# Fitting a minibinder to the helices of dephospho-CoA kinase

An exposed helical surface poses an awkward chemical problem. Its nonpolar side chains offer something to hold, but they lie among charged and polar groups that are already well served by water. A binder has to cover the former without stranding the latter. Here the surface belonged to dephospho-CoA kinase, and the starting point was a 63-residue helical minibinder.

Target sequence: MDVALTEWQPHWATDFAALAERITNAAGARIVRVDHIGSTSVPGMAAKDVIDVQVIVRNLPDPELADGLLAAGFTRSPGAHELRDHVPESWRGDPGAWDKAVFRPPAGTRPGNVHVRVAGRPNERYALLFRDFLTDDRGACASWALFKRRLALAAPDLPTYGQIKDPASDILMAAAERWATATGWQPPDPLPA

Starting binder: MEKELSNLLSVEKFIKILKTILEYVKEKDFDKEFREYLRDKFKKLAKKYGNTDVEEFDKLFED

Modelled complex:
Amino acid sequence: MDVALTEWQPHWATDFAALAERITNAAGARIVRVDHIGSTSVPGMAAKDVIDVQVIVRNLPDPELADGLLAAGFTRSPGAHELRDHVPESWRGDPGAWDKAVFRPPAGTRPGNVHVRVAGRPNERYALLFRDFLTDDRGACASWALFKRRLALAAPDLPTYGQIKDPASDILMAAAERWATATGWQPPDPLPA
Amino acid sequence: MEKELSNLLSVEKFIKILKTILEYVKEKDFDKEFREYLRDKFKKLAKKYGNTDVEEFDKLFED
């Protein structure tokens, strides 16, 4: 079992910025926004040494975006689990609202996951709220980091790790939604123009 | 290495994480429904991956 967590690294922000620039150069005309997300975006959070990037587009599929990224050496992630985010049990709408596309940076470069999501959909909000809540609430951040470390030691493989982590993250995110209401947190406007 | 694969996620590990979150939630005065949601979600995970009696899990969350 190869779930390895690294203590938070200050250079992860610089790594994100470089990757975001490559993405923007490759497909910028199609992109509404590029966000640093996931555990590497939260100061102090232990994480796999893999940069998670959220690329916001107006619609999926977006063949011009895909062509641009592929021409720049990114590869498309082909698995069925790479076409839709985890749908929380509390979700009562169309599960298709959680659809995404996933790309990987060119082989031999900084490892990353490029999650392409549609502006204004719940998976965009989920990722941003996760980052901002855990950045603000250090107790929740510490609790989540400890959970992940213990899960990584206990889980027999990466699929099992993910199967447990996903519903556990919904618990965390229920608290994050309460935090968002209390503080007035809002995601960026999805289509500002 | 470990006794059984299904025991990799002991109830104690889930309790440590859940108590931290529940204590945070109590500070925010979250309602009973949310607390039951947390309990039920962790019980389901513990049963599936910890091979642990869920009644024993309930005892660990008694106040």

All structures and binding effects described here were computed, and none was measured. Each variant was made from the best design so far, the current lead, and compared with it.

## 1. Lys41→Ile

The binder with Lys41→Ile was predicted to underperform the current lead, which was still the starting design. Lys41, in the binder's third helix, had rested against the target's Ile171. Isoleucine might seem a natural partner there, but it removes a charge and branches close to the backbone, which helices tolerate less well. The variant could not be placed reliably on the target, leaving the cause open.

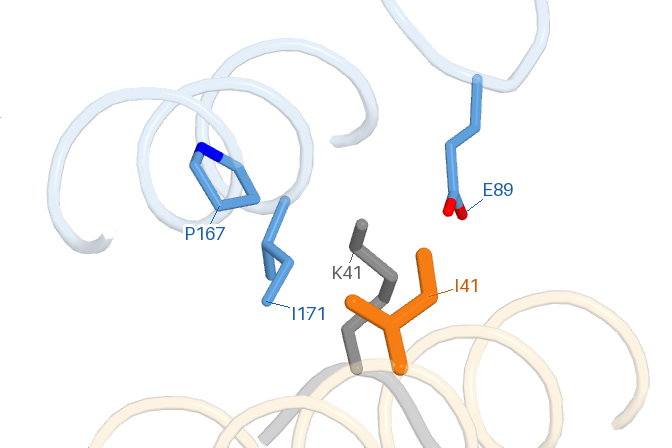
Lys41→Ile overlaid on the earlier design's pose, with the old side chain in gray, the new one in orange, and target residues Glu89, Pro167 and Ile171 in blue. Throughout, dashed lines are the polar contacts of just the one model drawn; a bond that most other predictions lack is treated as absent in the text.

## 2. Leu8→His and Ile17→Leu

With Leu8→His and Ile17→Leu adopted, the binder was expected to hold the target more loosely. Leu8, in a binder loop, had touched the target's Pro156, while Ile17 in the second helix had leaned on the target's Phe147. One mutation added polarity and the other reshaped a nonpolar contact. No dependable pose emerged, and neither could be blamed alone.

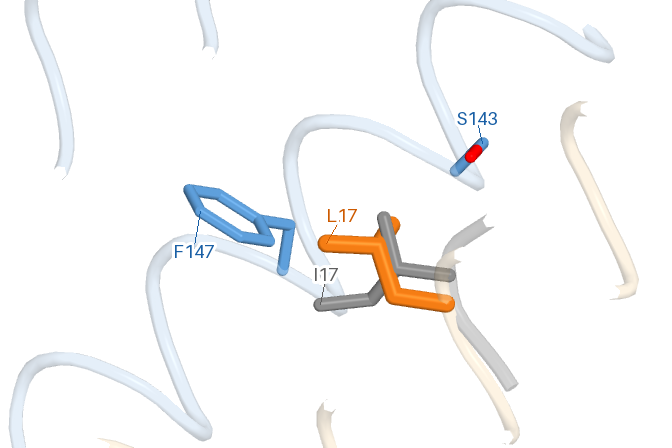
Ile17→Leu overlaid on the earlier design's pose, near target residues Ser143 and Phe147.

## 3. Lys13→Met and Tyr49→Trp

The variant carrying Lys13→Met and Tyr49→Trp was a weaker predicted binder than the current lead. Lys13 in the second helix had only grazed the target's Ala154. Tyr49 in the third had done more, lying against the target's Thr160 and Ile164 and hydrogen bonding to Gln163. Tryptophan is bulkier and lacks tyrosine's hydroxyl, so it may have fitted poorly, but the paired mutations and an uncertain pose made that only a guess.

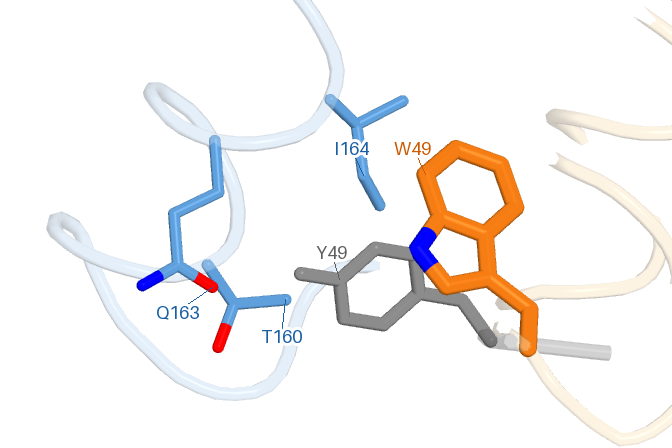
Tyr49→Trp overlaid on the earlier design's pose, near target residues Thr160, Gln163 and Ile164.

## 4. Leu8→Lys and Lys41→Leu

Predicted affinity after Leu8→Lys and Lys41→Leu stood below that of the current lead. The pair put a charge where the binder had met the target's Pro156 and removed one beside the target's Ile171. Again the binding geometry was unresolved, so no new contacts could explain the result. The starting design remained the lead.

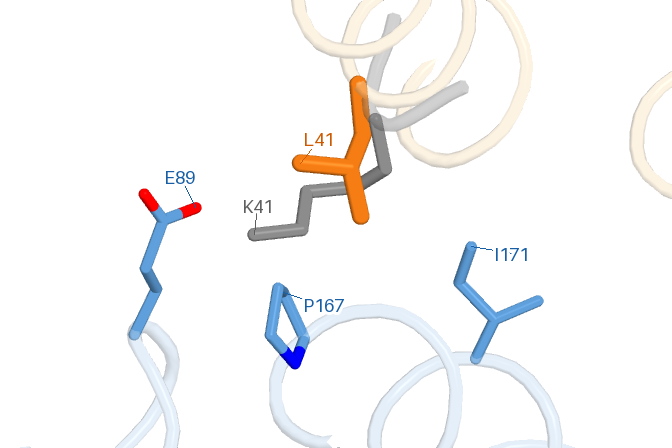
Lys41→Leu overlaid on the earlier design's pose, near target residues Glu89, Pro167 and Ile171.

## 5. Leu8→Lys and Ile21→Leu

The binder was altered by Leu8→Lys and Ile21→Leu, and its modelled grip tightened greatly. Ile21, in the second helix, had merely brushed the target's Ser143 and Ile171, whereas Leu21 settled against Trp144 and Phe147. Leucine branches farther from the backbone, which may have helped it reach those aromatic rings.

Lys8 gave up the contact with the target's Pro156 and found no lasting replacement. Elsewhere, the binder's Lys44 gained a salt bridge to the target's Glu89. The aromatic packing was an attractive explanation, though Leu21 was not tested alone. Both mutations were carried forward.

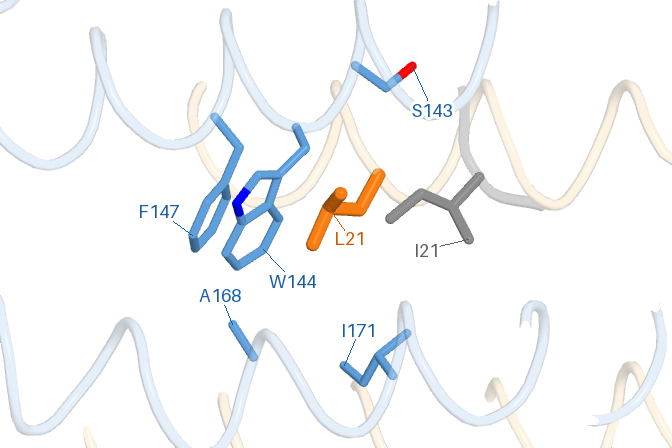
Ile21→Leu beside target residues Ser143, Trp144, Phe147, Ala168 and Ile171.

## 6. Leu5→Val and Phe34→Tyr

The binder with Leu5→Val and Phe34→Tyr fell far short of the current lead in predicted binding. Position 5, in the first helix, had no persistent target contact before or after. In the third helix, Tyr34 met the target's Ala174 and Arg178 just as Phe34 had, while the binder's Thr20 lost contact with the target's Arg150 and picked up Ser143. These modest changes did not explain so large a drop. A poorly accommodated hydroxyl or a less stable first helix might have contributed.

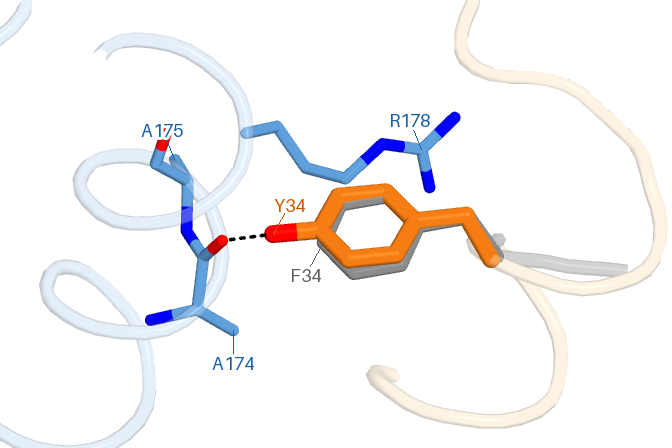
Phe34→Tyr beside target residues Ala174, Ala175 and Arg178.

## 7. Thr20→Pro

Once Thr20→Pro was adopted, the binder was predicted to bind more tightly. Thr20, in the second helix, had contacted the target's Leu146 and Arg150. Proline kept both and added packing and a backbone hydrogen bond with Ser143. Nearby, the binder's Ile17, Leu18 and Leu21 gained contacts with the target's Ala154, Phe147 and Ser143, respectively, although the binder's Leu9 lost the target's Ile164.

Proline usually disrupts a helix because its backbone nitrogen cannot donate a hydrogen bond. Here, the spread of new contacts suggested that a local adjustment seated the helix better. This variant became the lead.

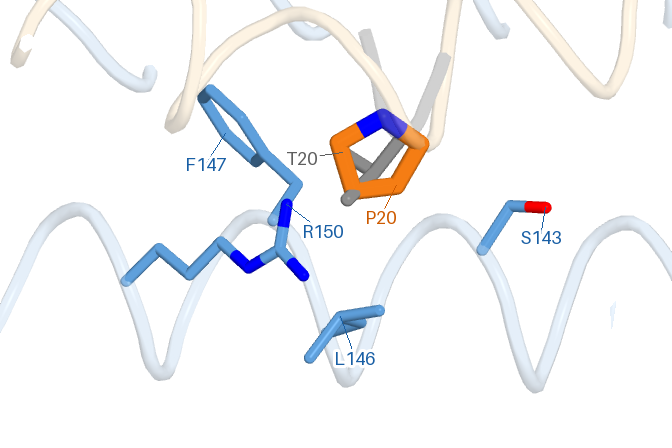
Thr20→Pro beside target residues Ser143, Leu146, Phe147 and Arg150.

## 8. Glu2→Arg

As a variant of the current lead, Glu2→Arg was predicted to be about equally effective. Glu2, in the first helix, had been at the very edge of the target's Gln163, and arginine found no regular partner. The binder's Leu9 regained the target's Ile164 without evident benefit. Reversing a charge probably mattered little this far out, and the lead stayed unchanged.

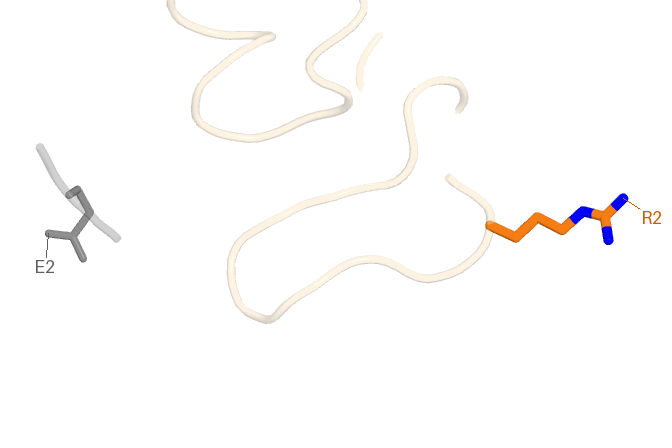
Glu2→Arg with the old binder overlaid on the new pose and no target residue close enough to draw.

## 9. Lys13→Arg and Lys41→Phe

Computed affinity after Lys13→Arg and Lys41→Phe stood far below that of the current lead. Arg13 skimmed the target's Ala154 much as lysine had. In this lead, Lys41 had both touched the target's Ile171 and formed a salt bridge with Glu89. Phe41 lost the bridge and spread over Pro167, Asp170 and Ile171.

The binder's Pro20 and Leu38 gained contacts with the target's Phe147 and Ile171, respectively, but its Tyr24 lost packing against the target's Asp137. Replacing a charge with a ring beside an acidic residue may have outweighed the added contact, although Arg13 could not be cleared.

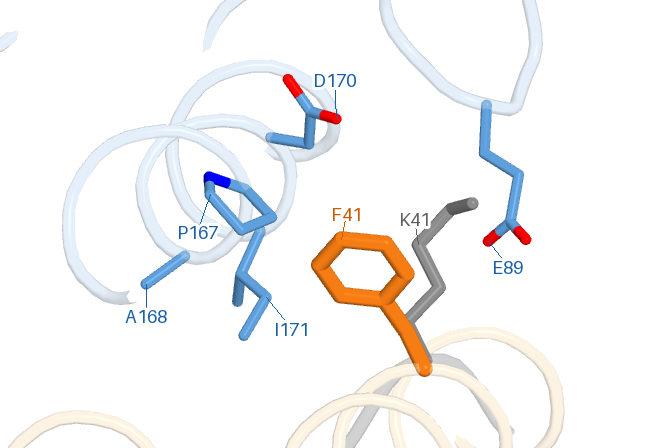
Lys41→Phe beside target residues Glu89, Pro167, Ala168, Asp170 and Ile171.

## 10. Ile17→Gln

The binder was altered by Ile17→Gln, and its predicted grip loosened sharply. In the current lead, Ile17 nestled among the target's Phe147, Arg150, Leu151 and Ala154. The variant had no trustworthy pose, but this single mutation pointed clearly to the position's importance. Glutamine's amide would probably have had to shed water in a largely nonpolar patch, with few hydrogen bonds in return.

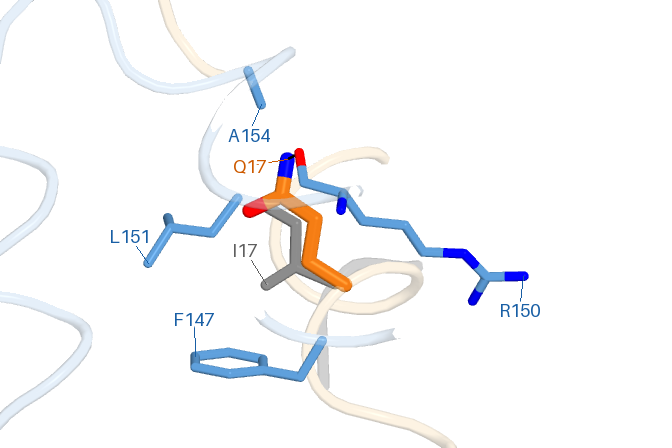
Ile17→Gln with target residues Phe147, Arg150, Leu151 and Ala154.

## 11. Lys16→Tyr

The binder with Lys16→Tyr roughly matched the current lead in predicted binding. Lys16, in the second helix, had lain against the target's Arg150 and made a backbone hydrogen bond with it. Tyrosine preserved both interactions. Aromatic rings can pair well with arginine, but this one offered no clear advantage and was not kept.

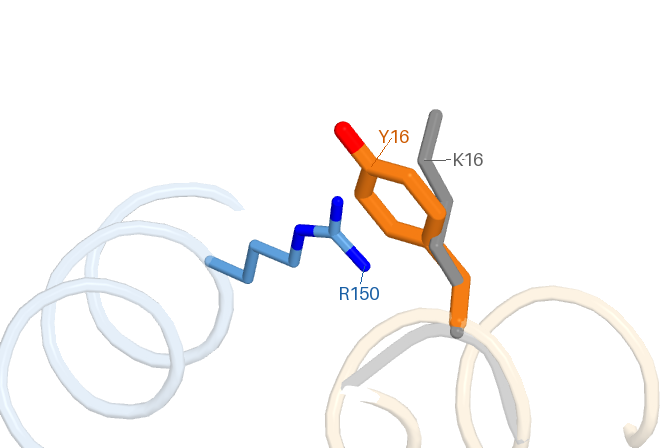
Lys16→Tyr beside the target's Arg150.

## 12. Lys16→Glu

With Lys16→Glu adopted, the binder was expected to bind about as before. Glutamate retained the backbone hydrogen bond to the target's Arg150 but lost the packing, and no salt bridge appeared despite the opposite charges. The interaction that counted here was probably the backbone's. The lead kept Lys16.

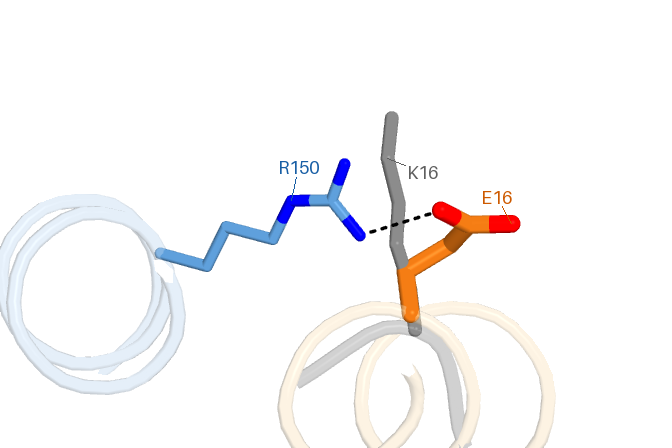
Lys16→Glu beside the target's Arg150.

## 13. Leu9→Phe and Phe42→Leu

The variant carrying Leu9→Phe and Phe42→Leu was a stronger predicted binder than the current lead. In the binder's loop, Leu9 had touched the target's Ala154, and the larger Phe9 reached Ile164 as well. In the third helix, Leu42 maintained phenylalanine's contact with the target's Ile171 using less bulk. The binder's Pro20 gained the target's Phe147, while its Leu21 lost Ser143.

The ring at position 9 may have filled a nonpolar gap, or the smaller residue at 42 may have let the helices settle. Their contributions were not separated, and both entered the lead.

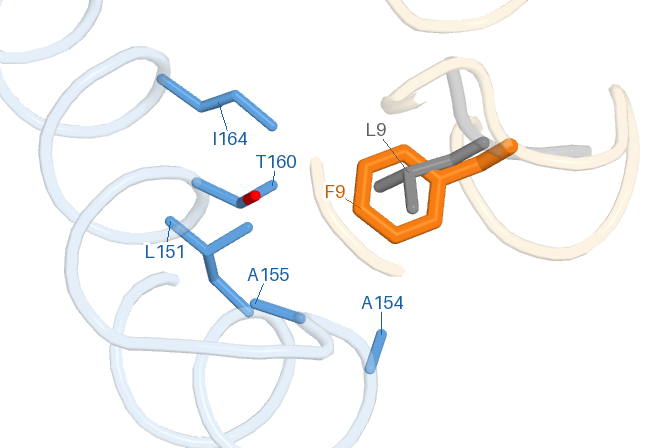
Leu9→Phe beside target residues Leu151, Ala154, Ala155, Thr160 and Ile164.

## 14. Lys41→Ile

Predicted affinity after Lys41→Ile, now made in the updated lead, stood below that of its parent. Lys41 had touched the target's Ile171, and isoleucine contacted Asp170 too. The binder's Tyr37 gained the target's Ala174, but its Phe14 and Tyr24 lost packing against the target's Ile164 and Asp137, respectively.

Lys41 had no salt bridge in this lead, so a broken bridge could not be the whole story at this position. More likely, lysine suited a mixed environment, offering a hydrocarbon stem to Ile171 and a charged tip near acidic groups and water.

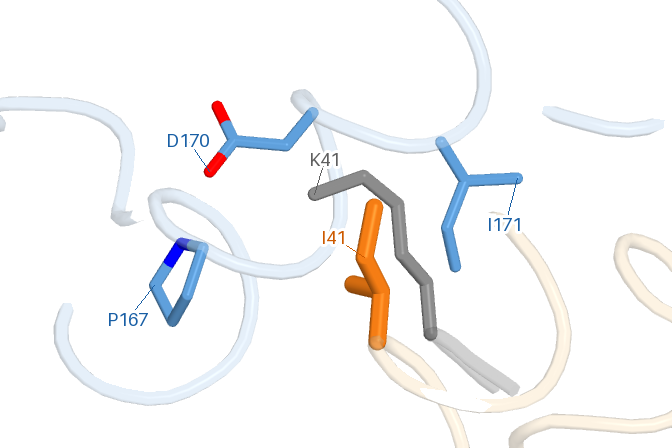
Lys41→Ile beside target residues Pro167, Asp170 and Ile171.

## 15. Lys16→Phe

The binder was altered by Lys16→Phe, and its modelled grip stayed much as it was. In this lead, Lys16 made only its backbone hydrogen bond to the target's Arg150. Phenylalanine kept that and added packing against the same residue, with no clear return. As with tyrosine and glutamate, the side chain seemed to matter little, and the mutation was dropped.

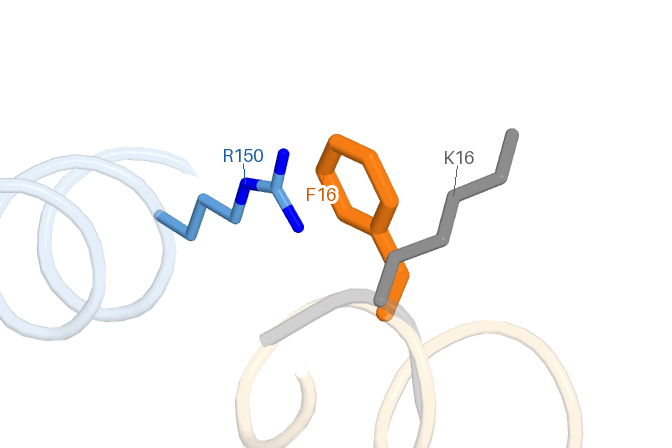
Lys16→Phe beside the target's Arg150.

## 16. Leu21→Ile and Leu45→Ile

The binder with Leu21→Ile and Leu45→Ile was predicted to underperform the current lead. Ile21 still met the target's Trp144 and Phe147 but exchanged Leu172 for Ile171. In the third helix, Ile45 retained leucine's contacts with the target's Pro167 and Ala168 and added Ile171. Since size and polarity were unchanged, the cost probably came from shape or from isoleucine's lower preference for helices, at either position or both.

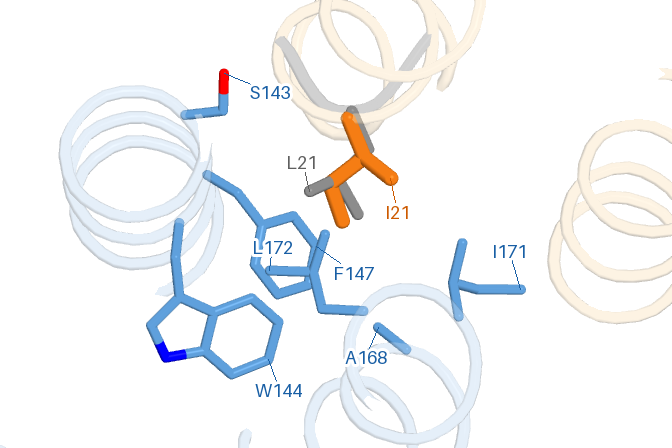
Leu21→Ile beside target residues Ser143, Trp144, Phe147, Ala168, Ile171 and Leu172.

## What this target wants from a binder

The best design was variant 13, combining Leu8→Lys, Leu9→Phe, Thr20→Pro, Ile21→Leu and Phe42→Leu. Its interface was modelled with confidence, and it was predicted to bind far better than the starting design.

Final binder: MEKELSNKFSVEKFIKILKPLLEYVKEKDFDKEFREYLRDKLKKLAKKYGNTDVEEFDKLFED

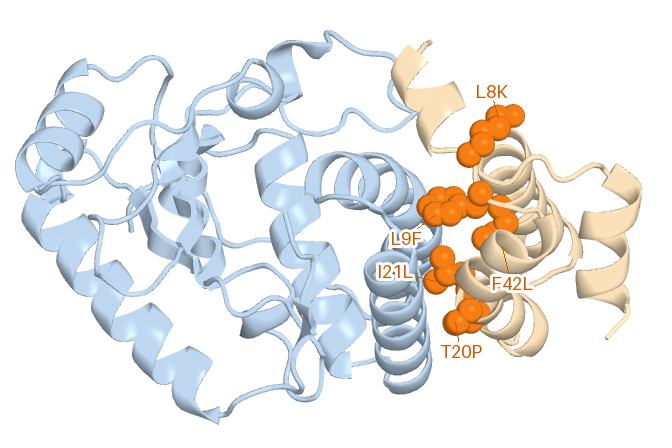
The final complex, with the target in pale blue, the binder in pale orange, and side chains that differ from the start as orange spheres.

The predictions favored a well-fitted nonpolar center on the binder's second helix: Ile17 against the target's Phe147 and Leu151, compact Pro20 against Ser143 and Leu146, and Leu21 against Trp144, Phe147 and Leu172. Positions 17 and 20 had the clearest support, from single mutations. The favored design extended this surface with Phe9 and Phe14 on the target's Ile164, Phe34 on Ala174 and Ala175, Leu42 on Ile171, and Leu45 on Pro167 and Ala168.

Around that center, the model placed polar partners. The binder's Tyr24 hydrogen bonded to the target's Asp137 and its Tyr49 to the backbone of Gln163, while Lys28, Asp31 and Lys44 formed salt bridges with the target's Asp137, Arg178 and Glu89, respectively. None of these was tested alone. Binder positions 2 and 16 tolerated the substitutions tried.

The predictions argued against a polar residue at binder position 17, against replacing Lys41 with a nonpolar one and, more tentatively, against isoleucine at 21 and 45 together. They favored side chains matched to their surroundings in shape and polarity over those that simply touched more of the target.